Scientist: The target is a proteasome beta subunit from Cryptomonas: MDTIISIAGNDFAIIAMNTSVINSIVFVKEDLDKFMEIGKNKFLAVSGYPGDVAQFTDFIQKTLLLHSLRTGLPLSTHSVANCIRKEISECLRKNPFKISILLIGFDKGVGSSLYSVDNLGALQRMEYCVQGYAAFFLFSFLDRRYKPKMKIEDILDIIIQSKTILKNRFIINQINFLIKIVDSKGCRNIGII

The starting binder is a nanobody, numbered sequentially rather than by an antibody scheme: EVQLVESGGGLVQAGGSLRLSCAASGFTLGDFQNYWYRQAPGKEREWVAAILLEDIKIYADSVKGRFTISRDNSKNTVYLQMNSLKPEDTAVYYCNVLKDIGPDGYISYWGQGTQVTVSS

Structure prediction before any mutation:
């Protein structure tokens, strides 16, 4: 998987990630260790150097679980983002992780949010983000098309148009995106487009 | 036994309308994502429209505003209403369904297809 698109809508956020089609009856899911649910209301996507992705994903899952158990309360999306920033930053002196982070979440009273954290620990709250090798070709398109308070159908139209851009630019016959959503009802997959 | 059976294809003049049906047996359509694809002779199969989970409906740019996908759960049937048809809509139209089956992956079923021909 080399392309991840994330967009925050009105009271929801999505992650769209490139996936492979294997056969006509049963598809095998690939690279599932890049993505994890955090509690019931957050998705974390980790991309970058594969060994570091696996290590960081395991580490942060355990760290966030420990925080939740100690406090008895789930962390907010902003708090999770800062925890990730702290952990990446603390590793810079010794054994830096060569990874990038996308986090989407929903918090009661706040709504949906999207955060990115880079390998140097720079945290940004964003309305849309693209990761992977195709990011430079999609970012200007997303910047033009994104508007506040978009409905899910409008955001999915942006993902559909992104498929066309990638197909034309990279001469790829088939690109599919698995769509993960978070809103007040929690985290779930809504389909492949 | 699982089956998807498309119907409603045929010959129609440009500007006309057709309604395709895909009847499912052996499973519940509402538990799956529901798709329409089409394939013109000598071309790759292309996606046309979908009902994702939670009844979210999406369309390819080439058919948006002209085609409408719908599902009747009581009849276990998905429909594609095709209006303002153009000669470039000529293709075999396929019904497809997809379900997430957890760590084991996805399961997908395809229909046999129904021919739509739009004359100028």

Where do they meet?

Colleague: Every structure and outcome here is computed, not measured. The nanobody's CDR1 and CDR2 lie along target residues Arg188 to Ile193, its framework meets the helix bearing Asp157 and Ile160, and CDR3 reaches target Phe27 and Lys29.

Scientist: Would Y35K, D100K and Y106I together change binding?

Colleague: Essentially no, by prediction. Binder Lys35 keeps tyrosine's hydrogen bond to target Ile192's backbone. Lys100 loses the salt bridge to target Lys29, while Ile106 shifts its backbone pairing from target Phe27 to Val26. The starting design remains the incumbent.

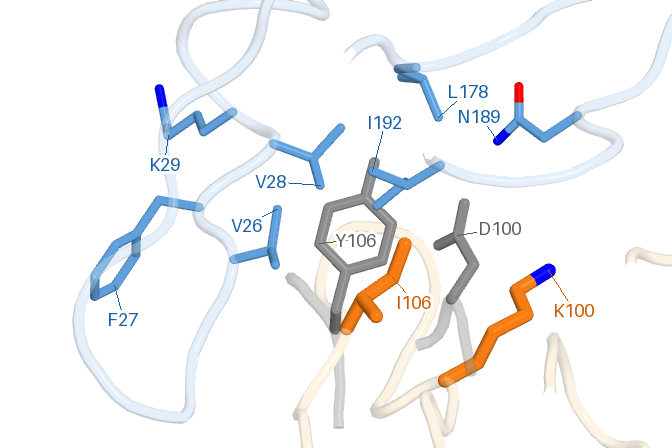
Y106I and D100K near target Val26, Phe27 and Lys29, with old side chains gray, new ones orange and target residues blue. The close-ups each come from a single predicted structure, whose polar contacts are dashed; some don't hold up in repeat predictions, and the text doesn't count them.

Scientist: Is the L53S, I107L mutant a weaker or stronger partner?

Colleague: Apparently neither, in the models. In CDR2, Ser53 preserves the backbone pairing with target Ile190 and adds a hydrogen bond, so leucine's bulk seems dispensable. In CDR3, Leu107 only grazes the target.

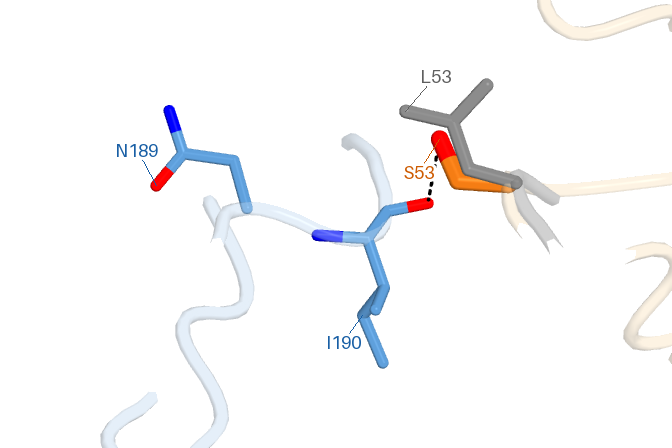
L53S beside target Asn189 and Ile190.

Scientist: Is E54W with G102E predicted to be the better binder?

Colleague: No, predicted comparable. Binder Trp54 gives up salt bridges to target Lys185 and Arg188, but rests against Arg188 and hydrogen-bonds to Asn189's backbone, perhaps compensating. Binder Glu102 loses glycine's backbone bond to target Lys29.

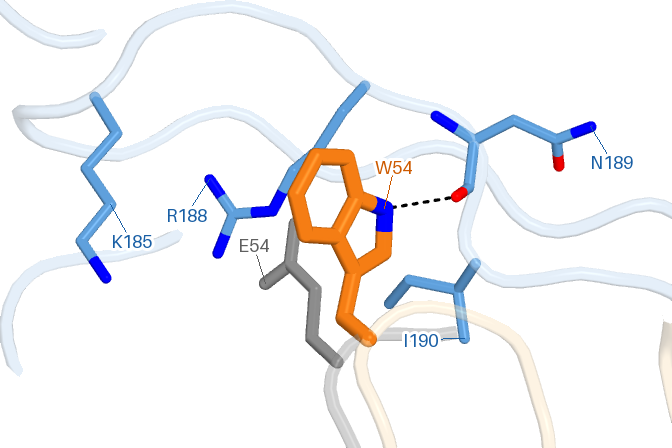
E54W near target Lys185, Arg188 and Asn189.

Scientist: If L52Y and I58W were made, would binding suffer?

Colleague: Yes, predicted binding suffers badly, and no reliable pose emerges. Binder Leu52 normally touches target Ile190 and Ile193, and binder Ile58 touches Leu156, Ile160 and Ile193. Large rings may overcrowd this hydrophobic patch, though either mutation could be responsible.

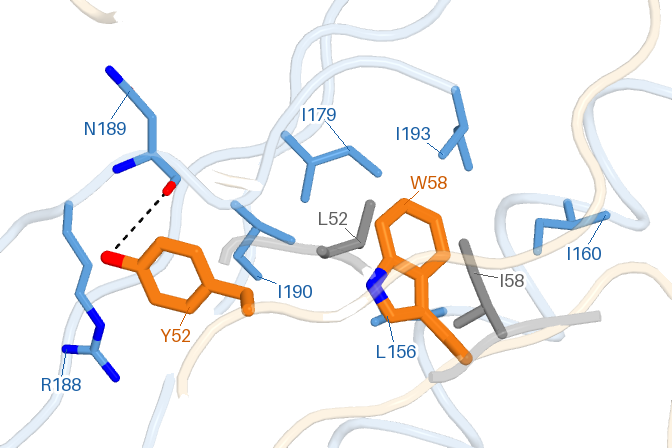
L52Y and I58W near target Leu156, Ile160, Ile190 and Ile193.

Scientist: Is E54Y with Y106I an upgrade?

Colleague: No, a large predicted downgrade. Binder Tyr54 loses both salt bridges without gaining tryptophan's hydrogen bond, and Ile106 loses its backbone pairing with target Phe27. Each position tolerated change in other mutants, so the combination may matter.

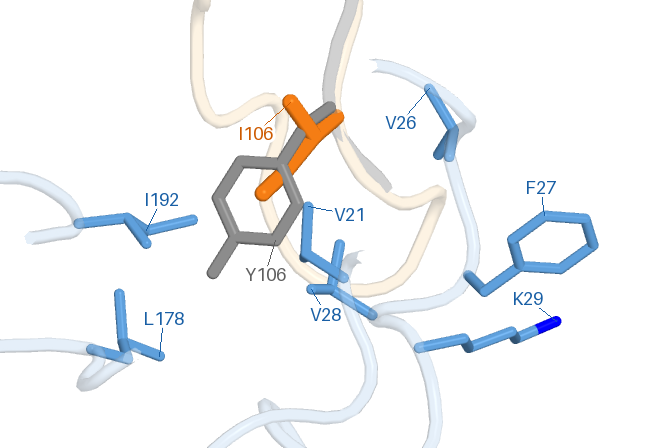
Y106I among target Val21, Val26, Phe27 and Ile192.

Scientist: Does S108Y compromise recognition of the target?

Colleague: No, predicted recognition is unaffected. Binder residue 108 leaves target Phe27 to pair backbones with Ser24 and lean on Val26. Meanwhile binder Asp100 releases target Lys29 and Asn189, so gains and losses may cancel.

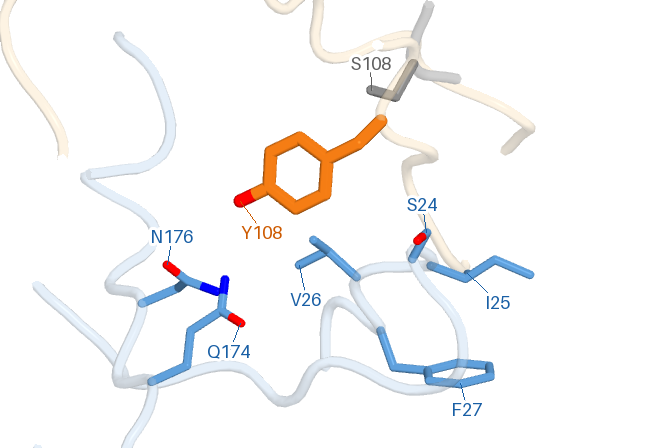
S108Y near target Ser24, Val26 and Phe27.

Scientist: Would E54F with D100T bind any differently?

Colleague: Yes, far more weakly by prediction, with no trustworthy pose. Both mutations remove acids that paired with target bases: Glu54 with Lys185 and Arg188, Asp100 with Lys29. Losing both may be too much.

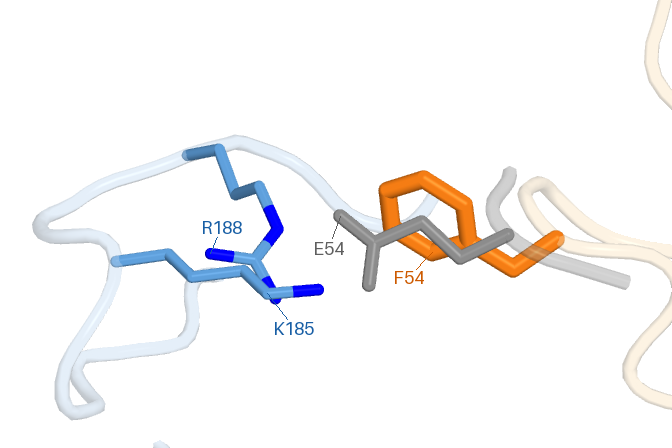
E54F near target Lys185 and Arg188.

Scientist: Is the I107E mutant weaker or stronger?

Colleague: Stronger, the models suggest, and it becomes the incumbent. The contacts hardly explain why: isoleucine had no lasting contact, and glutamate merely brushes target Ser24. Binder Tyr106 gains backbone pairing with target Val26, while binder Asp100 loses its bonds. Perhaps a charged side chain better suits this little-buried position.

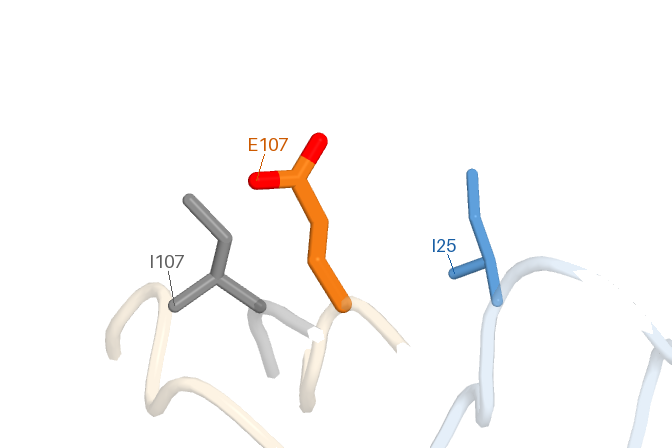
I107E near target Ile25.

Scientist: Is G105I with Y106D predicted to bind better?

Colleague: No, about as well as the incumbent. Binder Asp106 trades tyrosine's packing on target Val26, Val28 and Ile192 for a salt bridge to Lys29, and its backbone pairing moves to Phe27. Binder Ile105 only skims the surface.

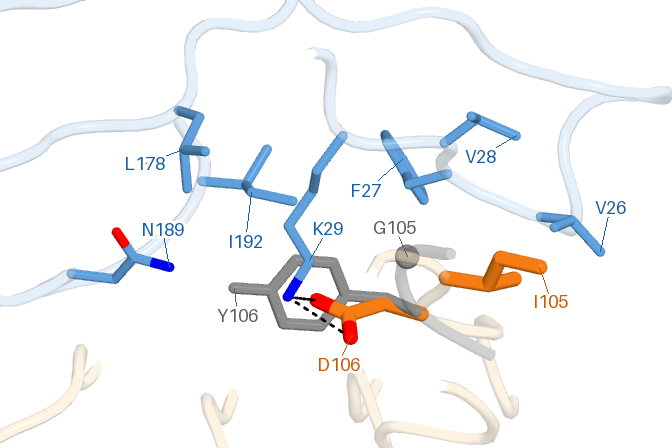
G105I and Y106D near target Val26, Phe27 and Lys29.

Scientist: With E54F, D104W and Y106L, would binding suffer?

Colleague: Yes, it is predicted to. Binder Phe54 cannot keep the salt bridge to target Arg188, and Leu106 drops tyrosine's contact with Val28. Binder Trp104, like the aspartate before it, scarcely reaches target Phe27 and Val28. The lost charge is a plausible cause, but isn't isolated.

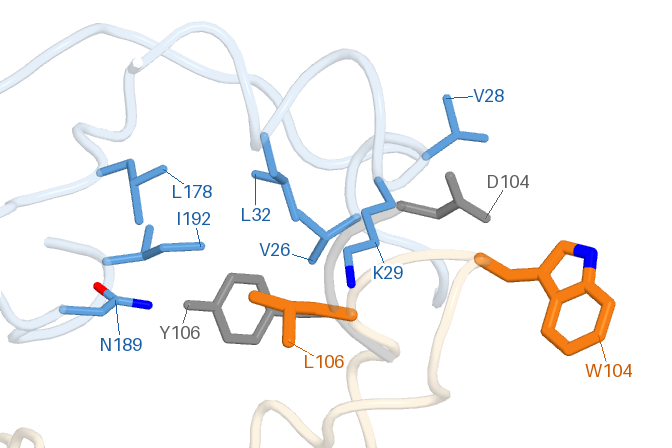
D104W and Y106L near target Val26, Val28 and Ile192.

Scientist: Is Q33W with L53A an upgrade?

Colleague: Yes, a predicted upgrade, and both mutations join I107E in the incumbent. In CDR1, glutamine touched target Gly191 and hydrogen-bonded to Ile192. Tryptophan spreads across Asn189 to Ile192 and bonds to Ile190's backbone; a flat ring plausibly fits where glycine leaves the strand uncovered. Binder Ala53 retains its backbone pairing with Ile190 and may make room, so the credit stays shared.

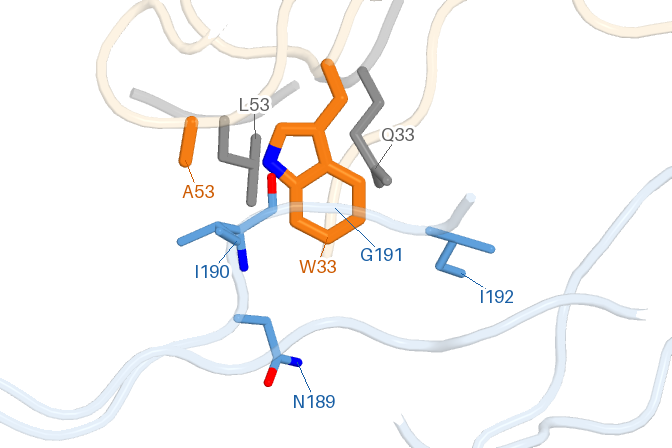
Q33W and L53A along target Asn189 to Ile192.

Scientist: Does Y106F compromise recognition?

Colleague: No, modelled recognition is unchanged. Phenylalanine lies against target Phe27, Lys29 and Ile192 just as tyrosine does in this incumbent, so the hydroxyl seems to add little here.

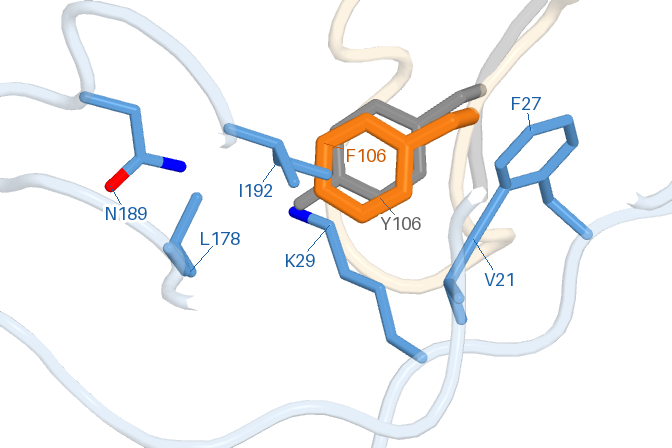
Y106F near target Phe27, Lys29 and Ile192.

Scientist: Would D104W, G105R and S108Q together change binding?

Colleague: Yes, it is predicted to strengthen, making this the incumbent. Binder Asp104 had no steady partner, whereas Trp104 nestles among target Met17, Val28, Phe35, Phe43, Leu178 and Lys180 and pairs backbones with Val28. Binder Arg105 leans on target Phe27, and binder 108, previously unengaged, pairs with Ser24's backbone. Binder Asp100 and Gly102 lose their bonds. Filling that largely hydrophobic pocket probably helps, but Trp104 missed it in the earlier mutant, so its neighbours may matter.

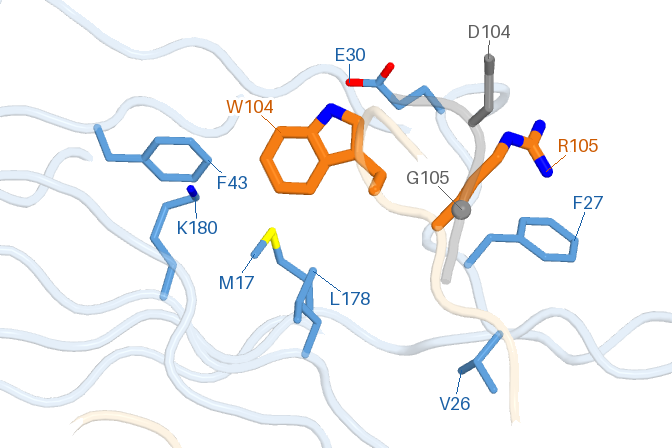
D104W and G105R near target Met17, Phe27, Phe43 and Leu178, with the old binder laid onto the new pose.

Scientist: Is the R105Q mutant a weaker or stronger partner?

Colleague: Neither, the predictions suggest. Glutamine rests on target Phe27 as arginine did, although binder Trp104 loses touch with Met17. The positive charge seems unnecessary, and the incumbent keeps Arg105.

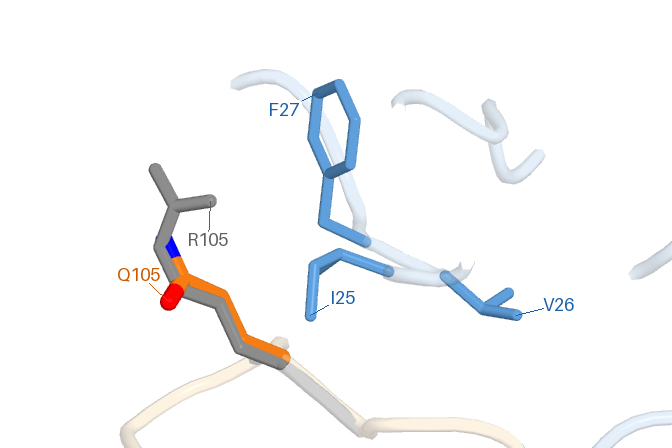
R105Q near target Ile25, Val26 and Phe27.

Scientist: Is L52K with L98Y predicted to be the better binder?

Colleague: No, predicted much worse, without a credible pose. Binder Leu52 sits against target Gly191 and Ile193, and binder Leu98 against Ile192. Lysine may bury a charge and tyrosine may crowd the strand; their effects can't be separated.

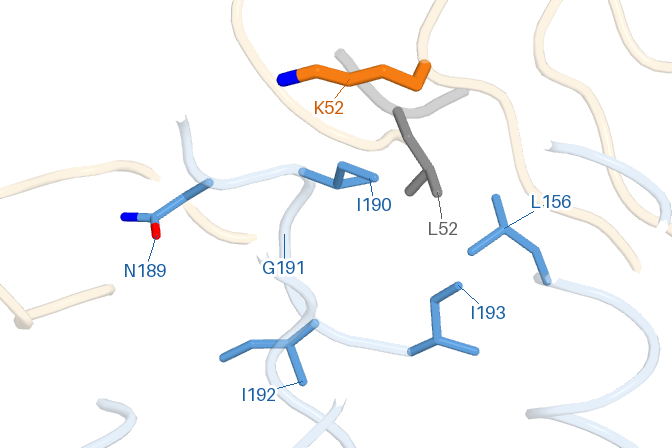
L52K near target Ile190, Gly191 and Ile193.

Scientist: Which design comes out best overall?

Colleague: The one carrying Q33W, L53A, D104W, G105R, I107E and S108Q, predicted to bind far better than the start, with a confidently modelled interface: EVQLVESGGGLVQAGGSLRLSCAASGFTLGDFWNYWYRQAPGKEREWVAAILAEDIKIYADSVKGRFTISRDNSKNTVYLQMNSLKPEDTAVYYCNVLKDIGPWRYEQYWGQGTQVTVSS

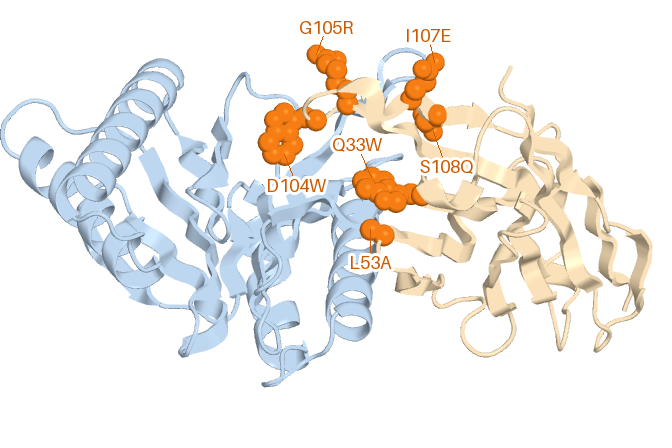
The final complex, with target pale blue, binder pale orange and side chains differing from the start as orange spheres.

Scientist: So what does this target want from a binder?

Colleague: The predictions favor hydrophobic cover and backbone hydrogen bonds on two stretches. Along target Asn189 to Ile193, that means tryptophan at binder 33, backbone bonds from Tyr35 and position 53, where a small residue suffices, and leucines at 52 and 98. Binder Trp47, Ile56 and Ile58 cover the adjacent helix, with Lys64 meeting target Asp157.

Along target Ser24 to Val28, they favor backbone pairing through binder 104, 106 and 108, with Trp104 in the pocket by target Phe35 and Phe43. Binder 107 does better with glutamate than isoleucine, while 105 and 106 tolerate several side chains.

They also favor keeping binder Glu54 facing target Lys185 and Arg188, since only the tryptophan-bearing mutant held level without it. The things to avoid are phenylalanine or tyrosine there, and bulky or charged replacements among binder 52, 58 and 98, though those warnings all come from combined mutations.